Student: The target is an acyl carrier protein from Alphaproteobacteria: MSVSEDTFNTLCQLLEPFNTAKIALKPDTDISADLNIDSVTVMDFVMEVEDRFNIDIPLNVLSETRSLGDLVKVVDARLAKV

The starting binder is an antibody Fv: VH: QVQLVQSGAEVKKPGSSVKVSCKASGGIIRNLIISWVRQAPGQGLEWMGWIIPIFGETNYAQKFQGRVIITADESSNTAYMELNSLKSEDTAVYYCAKISKLIGSGDNAGRTVALDIWGQGTMVTVSS VL: DIVLTQTPLSLPVSLGDQASISCRSSQSLVSSRGVNELHWYLQKPGQSPKLLIYKASNRRSGVPDRFSGSGSGTDFTLKISRVEAEDLGVYFCSQADPGKPFTFGAGTKLELK

Predicted starting complex, target first:
Amino acid sequence: MSVSEDTFNTLCQLLEPFNTAKIALKPDTDISADLNIDSVTVMDFVMEVEDRFNIDIPLNVLSETRSLGDLVKVVDARLAKV
Amino acid sequence: QVQLVQSGAEVKKPGSSVKVSCKASGGIIRNLIISWVRQAPGQGLEWMGWIIPIFGETNYAQKFQGRVIITADESSNTAYMELNSLKSEDTAVYYCAKISKLIGSGDNAGRTVALDIWGQGTMVTVSS
Amino acid sequence: DIVLTQTPLSLPVSLGDQASISCRSSQSLVSSRGVNELHWYLQKPGQSPKLLIYKASNRRSGVPDRFSGSGSGTDFTLKISRVEAEDLGVYFCSQADPGKPFTFGAGTKLELK
Repeated sequence: MSVSEDTFNTLCQLLEPFNTAKIALKPDTDISADLNIDSVTVMDFVMEVEDRFNIDIPLNVLSETRSLGDLVKVVDARLAKV
Repeated sequence: QVQLVQSGAEVKKPGSSVKVSCKASGGIIRNLIISWVRQAPGQGLEWMGWIIPIFGETNYAQKFQGRVIITADESSNTAYMELNSLKSEDTAVYYCAKISKLIGSGDNAGRTVALDIWGQGTMVTVSS
Repeated sequence: DIVLTQTPLSLPVSLGDQASISCRSSQSLVSSRGVNELHWYLQKPGQSPKLLIYKASNRRSGVPDRFSGSGSGTDFTLKISRVEAEDLGVYFCSQADPGKPFTFGAGTKLELK
């Protein structure tokens, strides 16, 4: 099934400060590799995501998350558990 | 609750090295971010660096770059800080501390990089 | 590096006094999220530092409500409405930003007159 469009659009908004190359953000976009940002910067972005959605994303779950679409799924799953 | 227990006090000669351990309980070291902070007698706090074991990454304060090695061993659930080429001004209490990554609904130290759990400290004395 | 300047460095009080400690940052501590990454620690004599206040104004669980933090940008204040003996020690402000050095203020010693 497709990723949540509302969650995806919100993640794109939050990721925009890190998208200095202005690439088109897609569900298959690799957050670290395609935006050329390191793990600490990805962690900073994810903390903004956690604050925006008022959710927890454990470090081990984050370490297995590569794409924006993967992150949408993680966010949606955490929202459902609340 | 995570707890951090450090190795005992050490007396060292100038030019030698020290390796301080920081054993985690109530949590798995791989899932933590561990900082090292020192405090010379009667002085303030000085950040030395951190390790993110799950990403295999370290970050060292510029002052200590080249002299400090921070590691983590998942099998013993222990983080380590090694400081080389010791000088008398390295005499200090050395602390390990966990960076808060826990995020709760609005009322704890989550979603920040504050140091929420500290070890008891390890006195390292460098004297001839 | 961000420099944190605490004033005063020593604050003599009587029990029951209100105490106020200032921390001024050389740069704004407001993140892109609008959050002040300024934290306060208390180190009691012979003990490790303990986190009191995170993100400028949030009390950590178990911290008495006589402690309050305020401020934004570059100017931050920690207040104790009624000092108790267990509050004595050294207070540190700190800033933290992922991927950058953590820095601490020099400390403010809260001590009896």

Where does it sit?

Tutor: On helices and loops from Asp38 to Ser63. Target residues have no prefix, while H: and L: mark the antibody's heavy and light chains, each numbered sequentially. All structures and outcomes here are computed, not measured.

Student: H:Glu57 hydrogen-bonds to Ser39. True or false: H:Glu57Arg would boost affinity.

Tutor: False; predicted affinity goes down. The mutant has no reliable pose, so contacts cannot explain why.

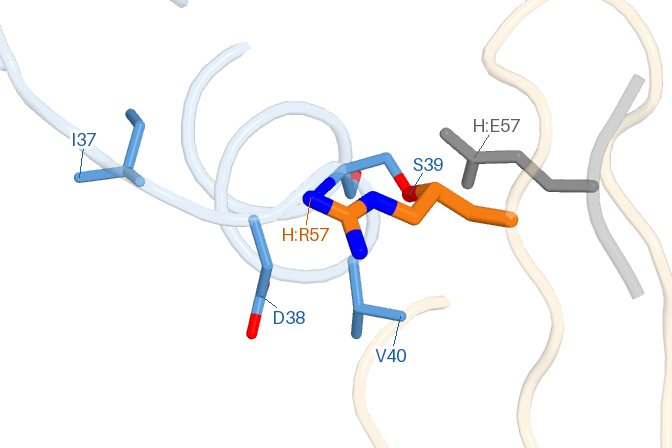
H:Glu57Arg near Asp38, Ser39 and Val40, with the old side chain gray, the new one orange and target residues blue. Throughout, dashed lines are the polar contacts of just the one model drawn; the text goes by what most predictions agree on, which may be fewer bonds.

Student: L:Arg33 lies against Met47 and Glu48 and salt-bridges Asp51. Does H:Glu57Met/L:Arg33Glu improve or spoil binding?

Tutor: Neither, by prediction. H:Met57 still touches Ser39, while L:Glu33 faces the like-charged Glu48. A new salt bridge from H:Lys101 to Asp56 may help offset that.

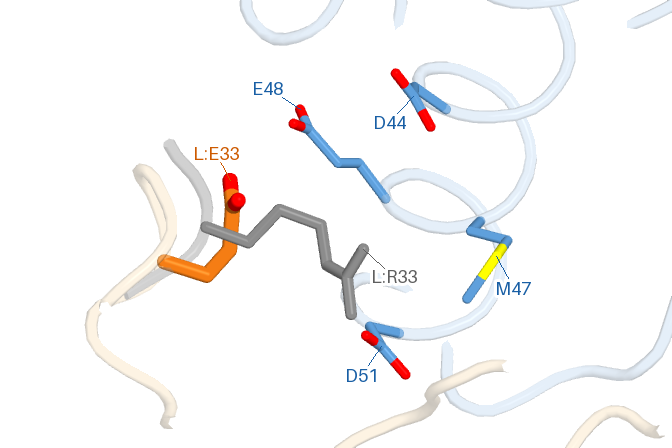
L:Arg33Glu beside Asp44, Met47, Glu48 and Asp51.

Student: H:Phe55 rests on Ser39, Leu62 and Ser63. Does H:Phe55Leu/L:Arg33Trp make the association less stable?

Tutor: Yes, the modelled association weakens. No dependable pose emerges, and neither edit can be blamed alone.

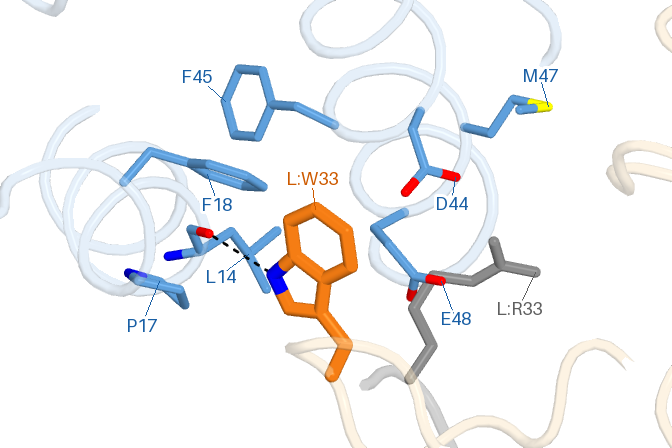
L:Arg33Trp with Phe18, Asp44, Met47 and Glu48.

Student: H:Ile103 has no steady contact. Paired with a change at the Ser39 contact, as H:Glu57Arg/H:Ile103Arg, would replacing it hurt?

Tutor: No, it is predicted to help, and this becomes the working design. H:Arg57 salt-bridges Asp38 and hydrogen-bonds to Ser39, while H:Arg103 hydrogen-bonds to Asn54. Since H:Glu57Arg alone does worse, H:Arg103 probably makes the difference.

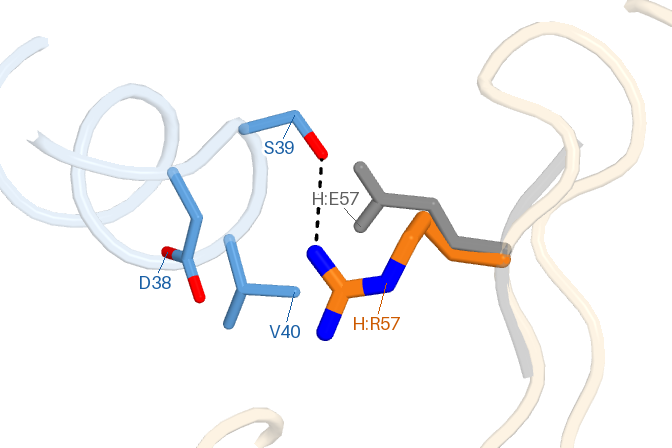
H:Glu57Arg beside Asp38, Ser39 and Val40.

Student: H:Gly110 grazes Asp51, while H:Arg111 salt-bridges Asp51 and Asp56 and bonds to the backbones of Glu50 and Ile55. True or false: H:Gly110Lys/H:Arg111Leu would boost affinity.

Tutor: True, computed affinity goes up, and both edits stay. Both new residues lie against Asp51, and H:Leu111 retains contact with Glu50. H:Arg103 takes over the Asp51 bridge and those backbone bonds, which suggests why the old arginine can be spared.

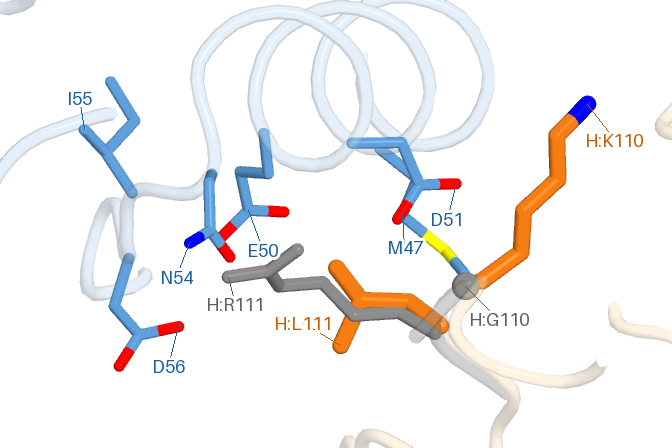
H:Gly110Lys/H:Arg111Leu near Met47, Glu50, Asp51, Ile55 and Asp56.

Student: L:Arg33 now bridges both Glu48 and Asp51, still touching Met47. Does L:Arg33Thr tend to improve or spoil binding?

Tutor: It is predicted to spoil it badly, leaving no trustworthy pose. Threonine is short and neutral, so it presumably cannot replace those contacts.

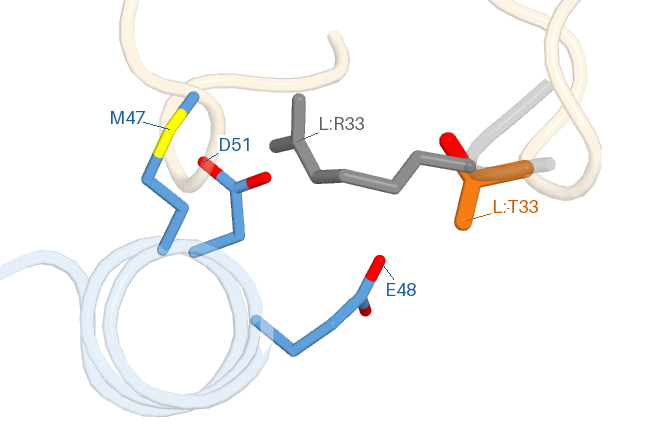
L:Arg33Thr laid onto the earlier design's pose, with Met47, Glu48 and Asp51.

Student: H:Asp107 has no lasting contact, and L:Pro98 brushes Val40 and Asp44. Does H:Asp107Ser/L:Pro98Leu destabilize the association?

Tutor: No, it is expected to become more stable, so both join the working design. H:Ser107 still lacks a partner, L:Leu98 skims Val40 and Met43, and H:Leu111 shifts its packing from Asp51 to Met47. Those contacts explain little, though shedding negative charge may suit this acidic target.

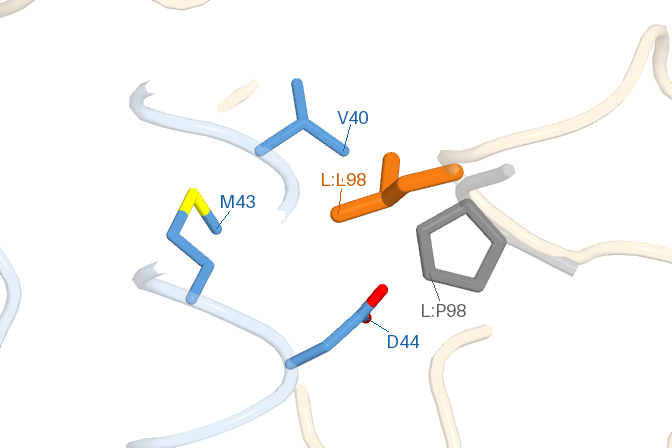
L:Pro98Leu near Val40, Met43 and Asp44.

Student: H:Ile29 has no regular partner, and H:Lys110 leans on Asp51. Would H:Ile29Val/H:Lys110Arg hurt how the binder sticks?

Tutor: No, no real effect is predicted, and neither is kept. H:Val29 gains no contact. H:Arg110 bridges Glu48 and Asp51, but exchanging one positive residue for another may add little.

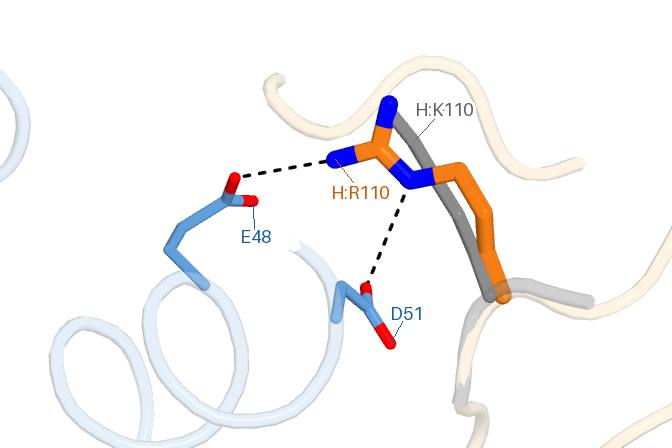
H:Lys110Arg with Glu48 and Asp51.

Student: H:Arg103 bridges Asp51, which H:Lys110 also touches, and bonds to the Ile55 backbone. True or false: H:Arg103Tyr/H:Lys110His would raise affinity.

Tutor: False; predicted affinity falls. H:Tyr103 keeps the backbone bond and H:His110 hydrogen-bonds to Asp51, but the salt bridge disappears. Reduced positive charge is a plausible cause, at either position or both.

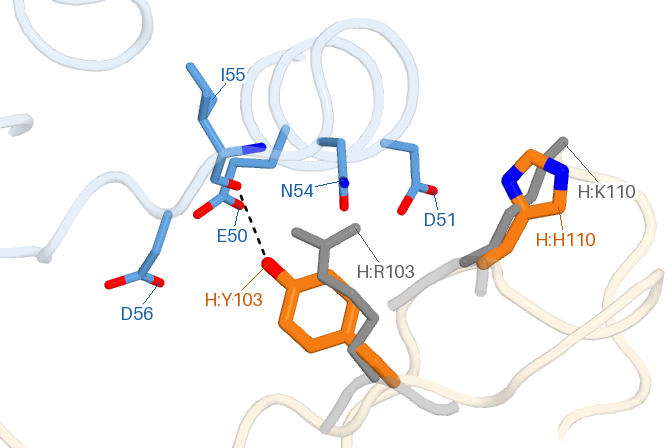
H:Arg103Tyr/H:Lys110His near Glu50, Asp51, Ile55 and Asp56.

Student: H:Phe55 now covers Ser39, Met43, Leu62 and Ser63, while L:Ser32 hardly reaches Glu48. Does H:Phe55Leu/L:Ser32Tyr improve or spoil binding?

Tutor: It seems to do neither in the model, so the working design stands. H:Leu55 retains only Met43, while L:Tyr32 meets Phe18 and H:Lys110 bridges Glu48. Gains and losses may cancel.

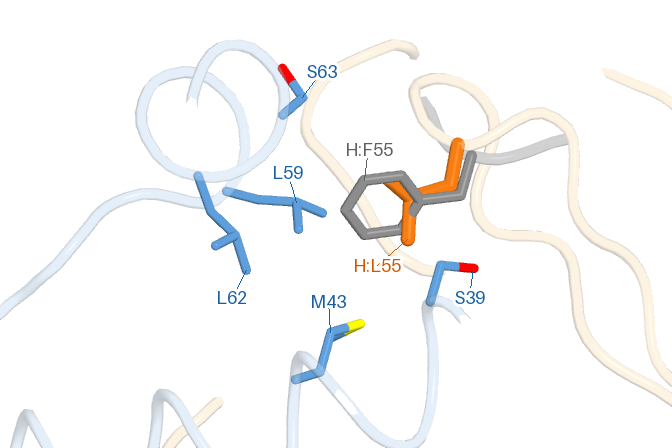
H:Phe55Leu among Ser39, Met43, Leu59, Leu62 and Ser63.

Student: L:Gly99 just brushes Val40, and H:Arg103 holds Asp51 and Ile55. Does H:Arg103Ser/L:Gly99Arg make the complex less stable?

Tutor: No, computed stability is about the same, and the pair is dropped. H:Ser103 loses those contacts, but L:Arg99 bridges Asp38 and Asp44 and hydrogen-bonds to Thr41. One acidic patch may be substituting for another.

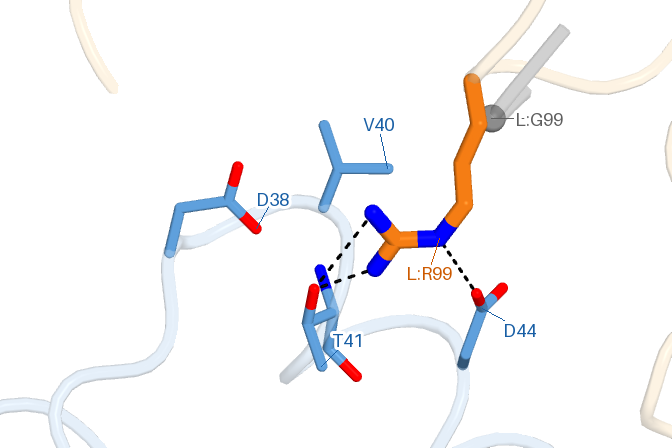
L:Gly99Arg with Asp38, Val40, Thr41 and Asp44.

Student: Would H:Phe55Gln hurt, removing the ring that lies on Met43 and Leu62?

Tutor: No, the prediction shows no real effect, and H:Phe55 stays. Glutamine trades the packing for a hydrogen bond to Ser39, suggesting that this partly polar spot accepts either chemistry.

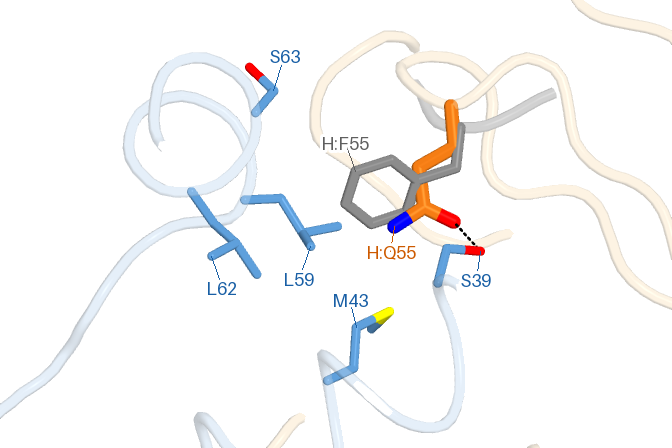
H:Phe55Gln among Ser39, Met43, Leu59, Leu62 and Ser63.

Student: H:Arg57 pairs with Asp38. True or false: H:Arg57Ile would boost affinity.

Tutor: False; predicted affinity stays level, and the arginine remains. Isoleucine only skims Ser39 and Val40, so the Asp38 bridge appears dispensable.

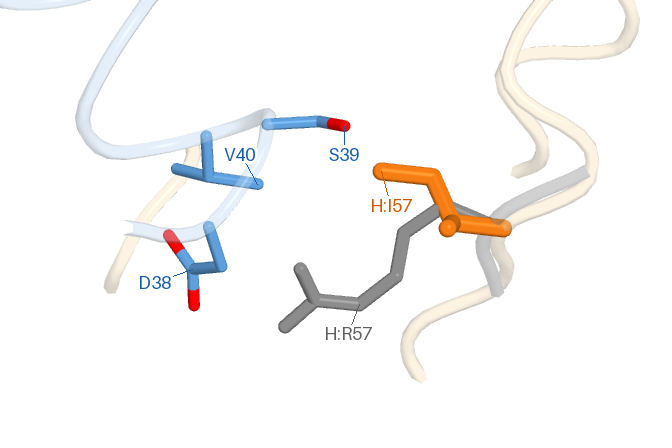
H:Arg57Ile near Asp38, Ser39 and Val40.

Student: H:Arg103Ile restores the original residue where arginine meets Asp51 and Ile55. Does that improve or spoil binding?

Tutor: It is predicted to spoil it severely. Isoleucine finds no steady partner, and H:Lys101 and H:Leu111 both lose Met47. The arginine seems to supply polar contacts while also steadying its loop.

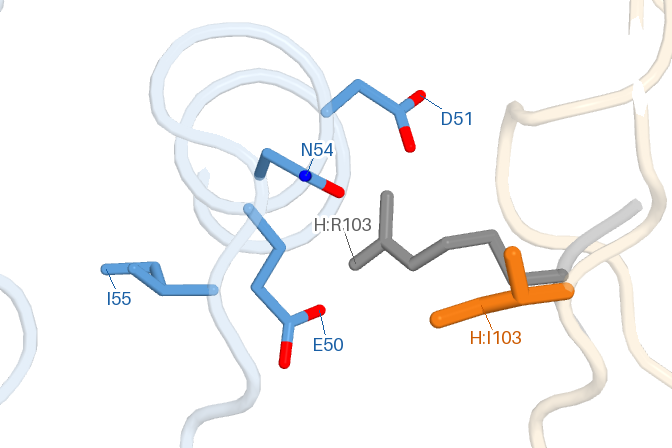
H:Arg103Ile with Glu50, Asp51, Asn54 and Ile55.

Student: L:Gly99 has only its glancing contact with Val40. Would L:Gly99Asn hurt?

Tutor: No, it is expected to help, and it is kept. L:Asn99 hydrogen-bonds to Asp44, while H:Lys110 bridges Glu48 and H:Phe55 reaches Leu59. The amide probably helps by offering the acid a side-chain donor that glycine lacks.

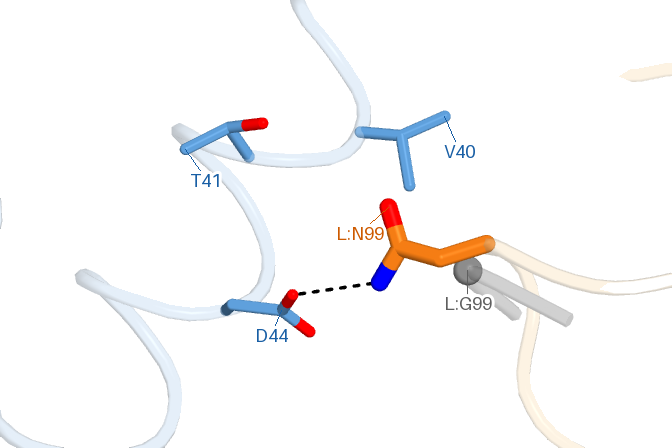
L:Gly99Asn beside Val40, Thr41 and Asp44.

Student: Which design is best overall?

Tutor: The one carrying H:Glu57Arg/H:Ile103Arg/H:Asp107Ser/H:Gly110Lys/H:Arg111Leu and L:Pro98Leu/L:Gly99Asn. It has a confidently modelled interface and is predicted to bind far better than the start.

Its sequence is: VH: QVQLVQSGAEVKKPGSSVKVSCKASGGIIRNLIISWVRQAPGQGLEWMGWIIPIFGRTNYAQKFQGRVIITADESSNTAYMELNSLKSEDTAVYYCAKISKLRGSGSNAKLTVALDIWGQGTMVTVSS VL: DIVLTQTPLSLPVSLGDQASISCRSSQSLVSSRGVNELHWYLQKPGQSPKLLIYKASNRRSGVPDRFSGSGSGTDFTLKISRVEAEDLGVYFCSQADLNKPFTFGAGTKLELK

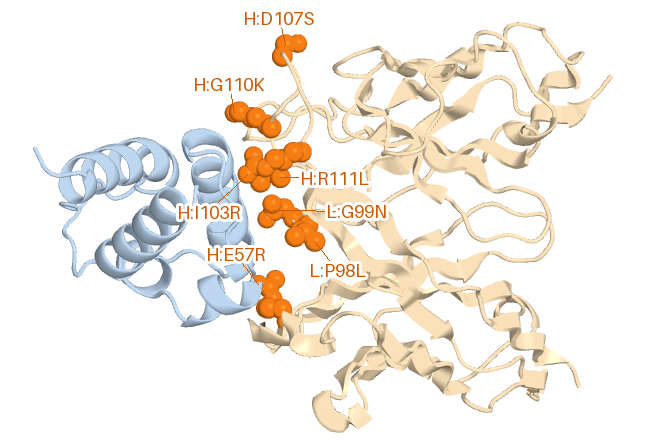
The final complex, with the target pale blue, the binder pale orange and side chains that differ from the start as orange spheres.

Student: What does this target want from a binder?

Tutor: The predictions favor long, positive side chains facing Glu48, Glu50, Asp51 and Asp56. H:Arg103 and L:Arg33 have the clearest support, with H:Lys101 and H:Lys110 adding salt bridges. They also favor a hydrogen-bond donor, L:Asn99, facing Asp44.

Hydrophobic contacts complete the modelled interface: H:Trp50 on Val40, H:Ile33 and H:Ile54 on Leu59, and H:Leu111 on Met47. H:Phe55 and H:Arg57 are more negotiable, tolerating glutamine and isoleucine respectively.

Avoid simply removing H:Arg103 or L:Arg33. Replacing either breaks even only in double mutants that gain a salt bridge elsewhere.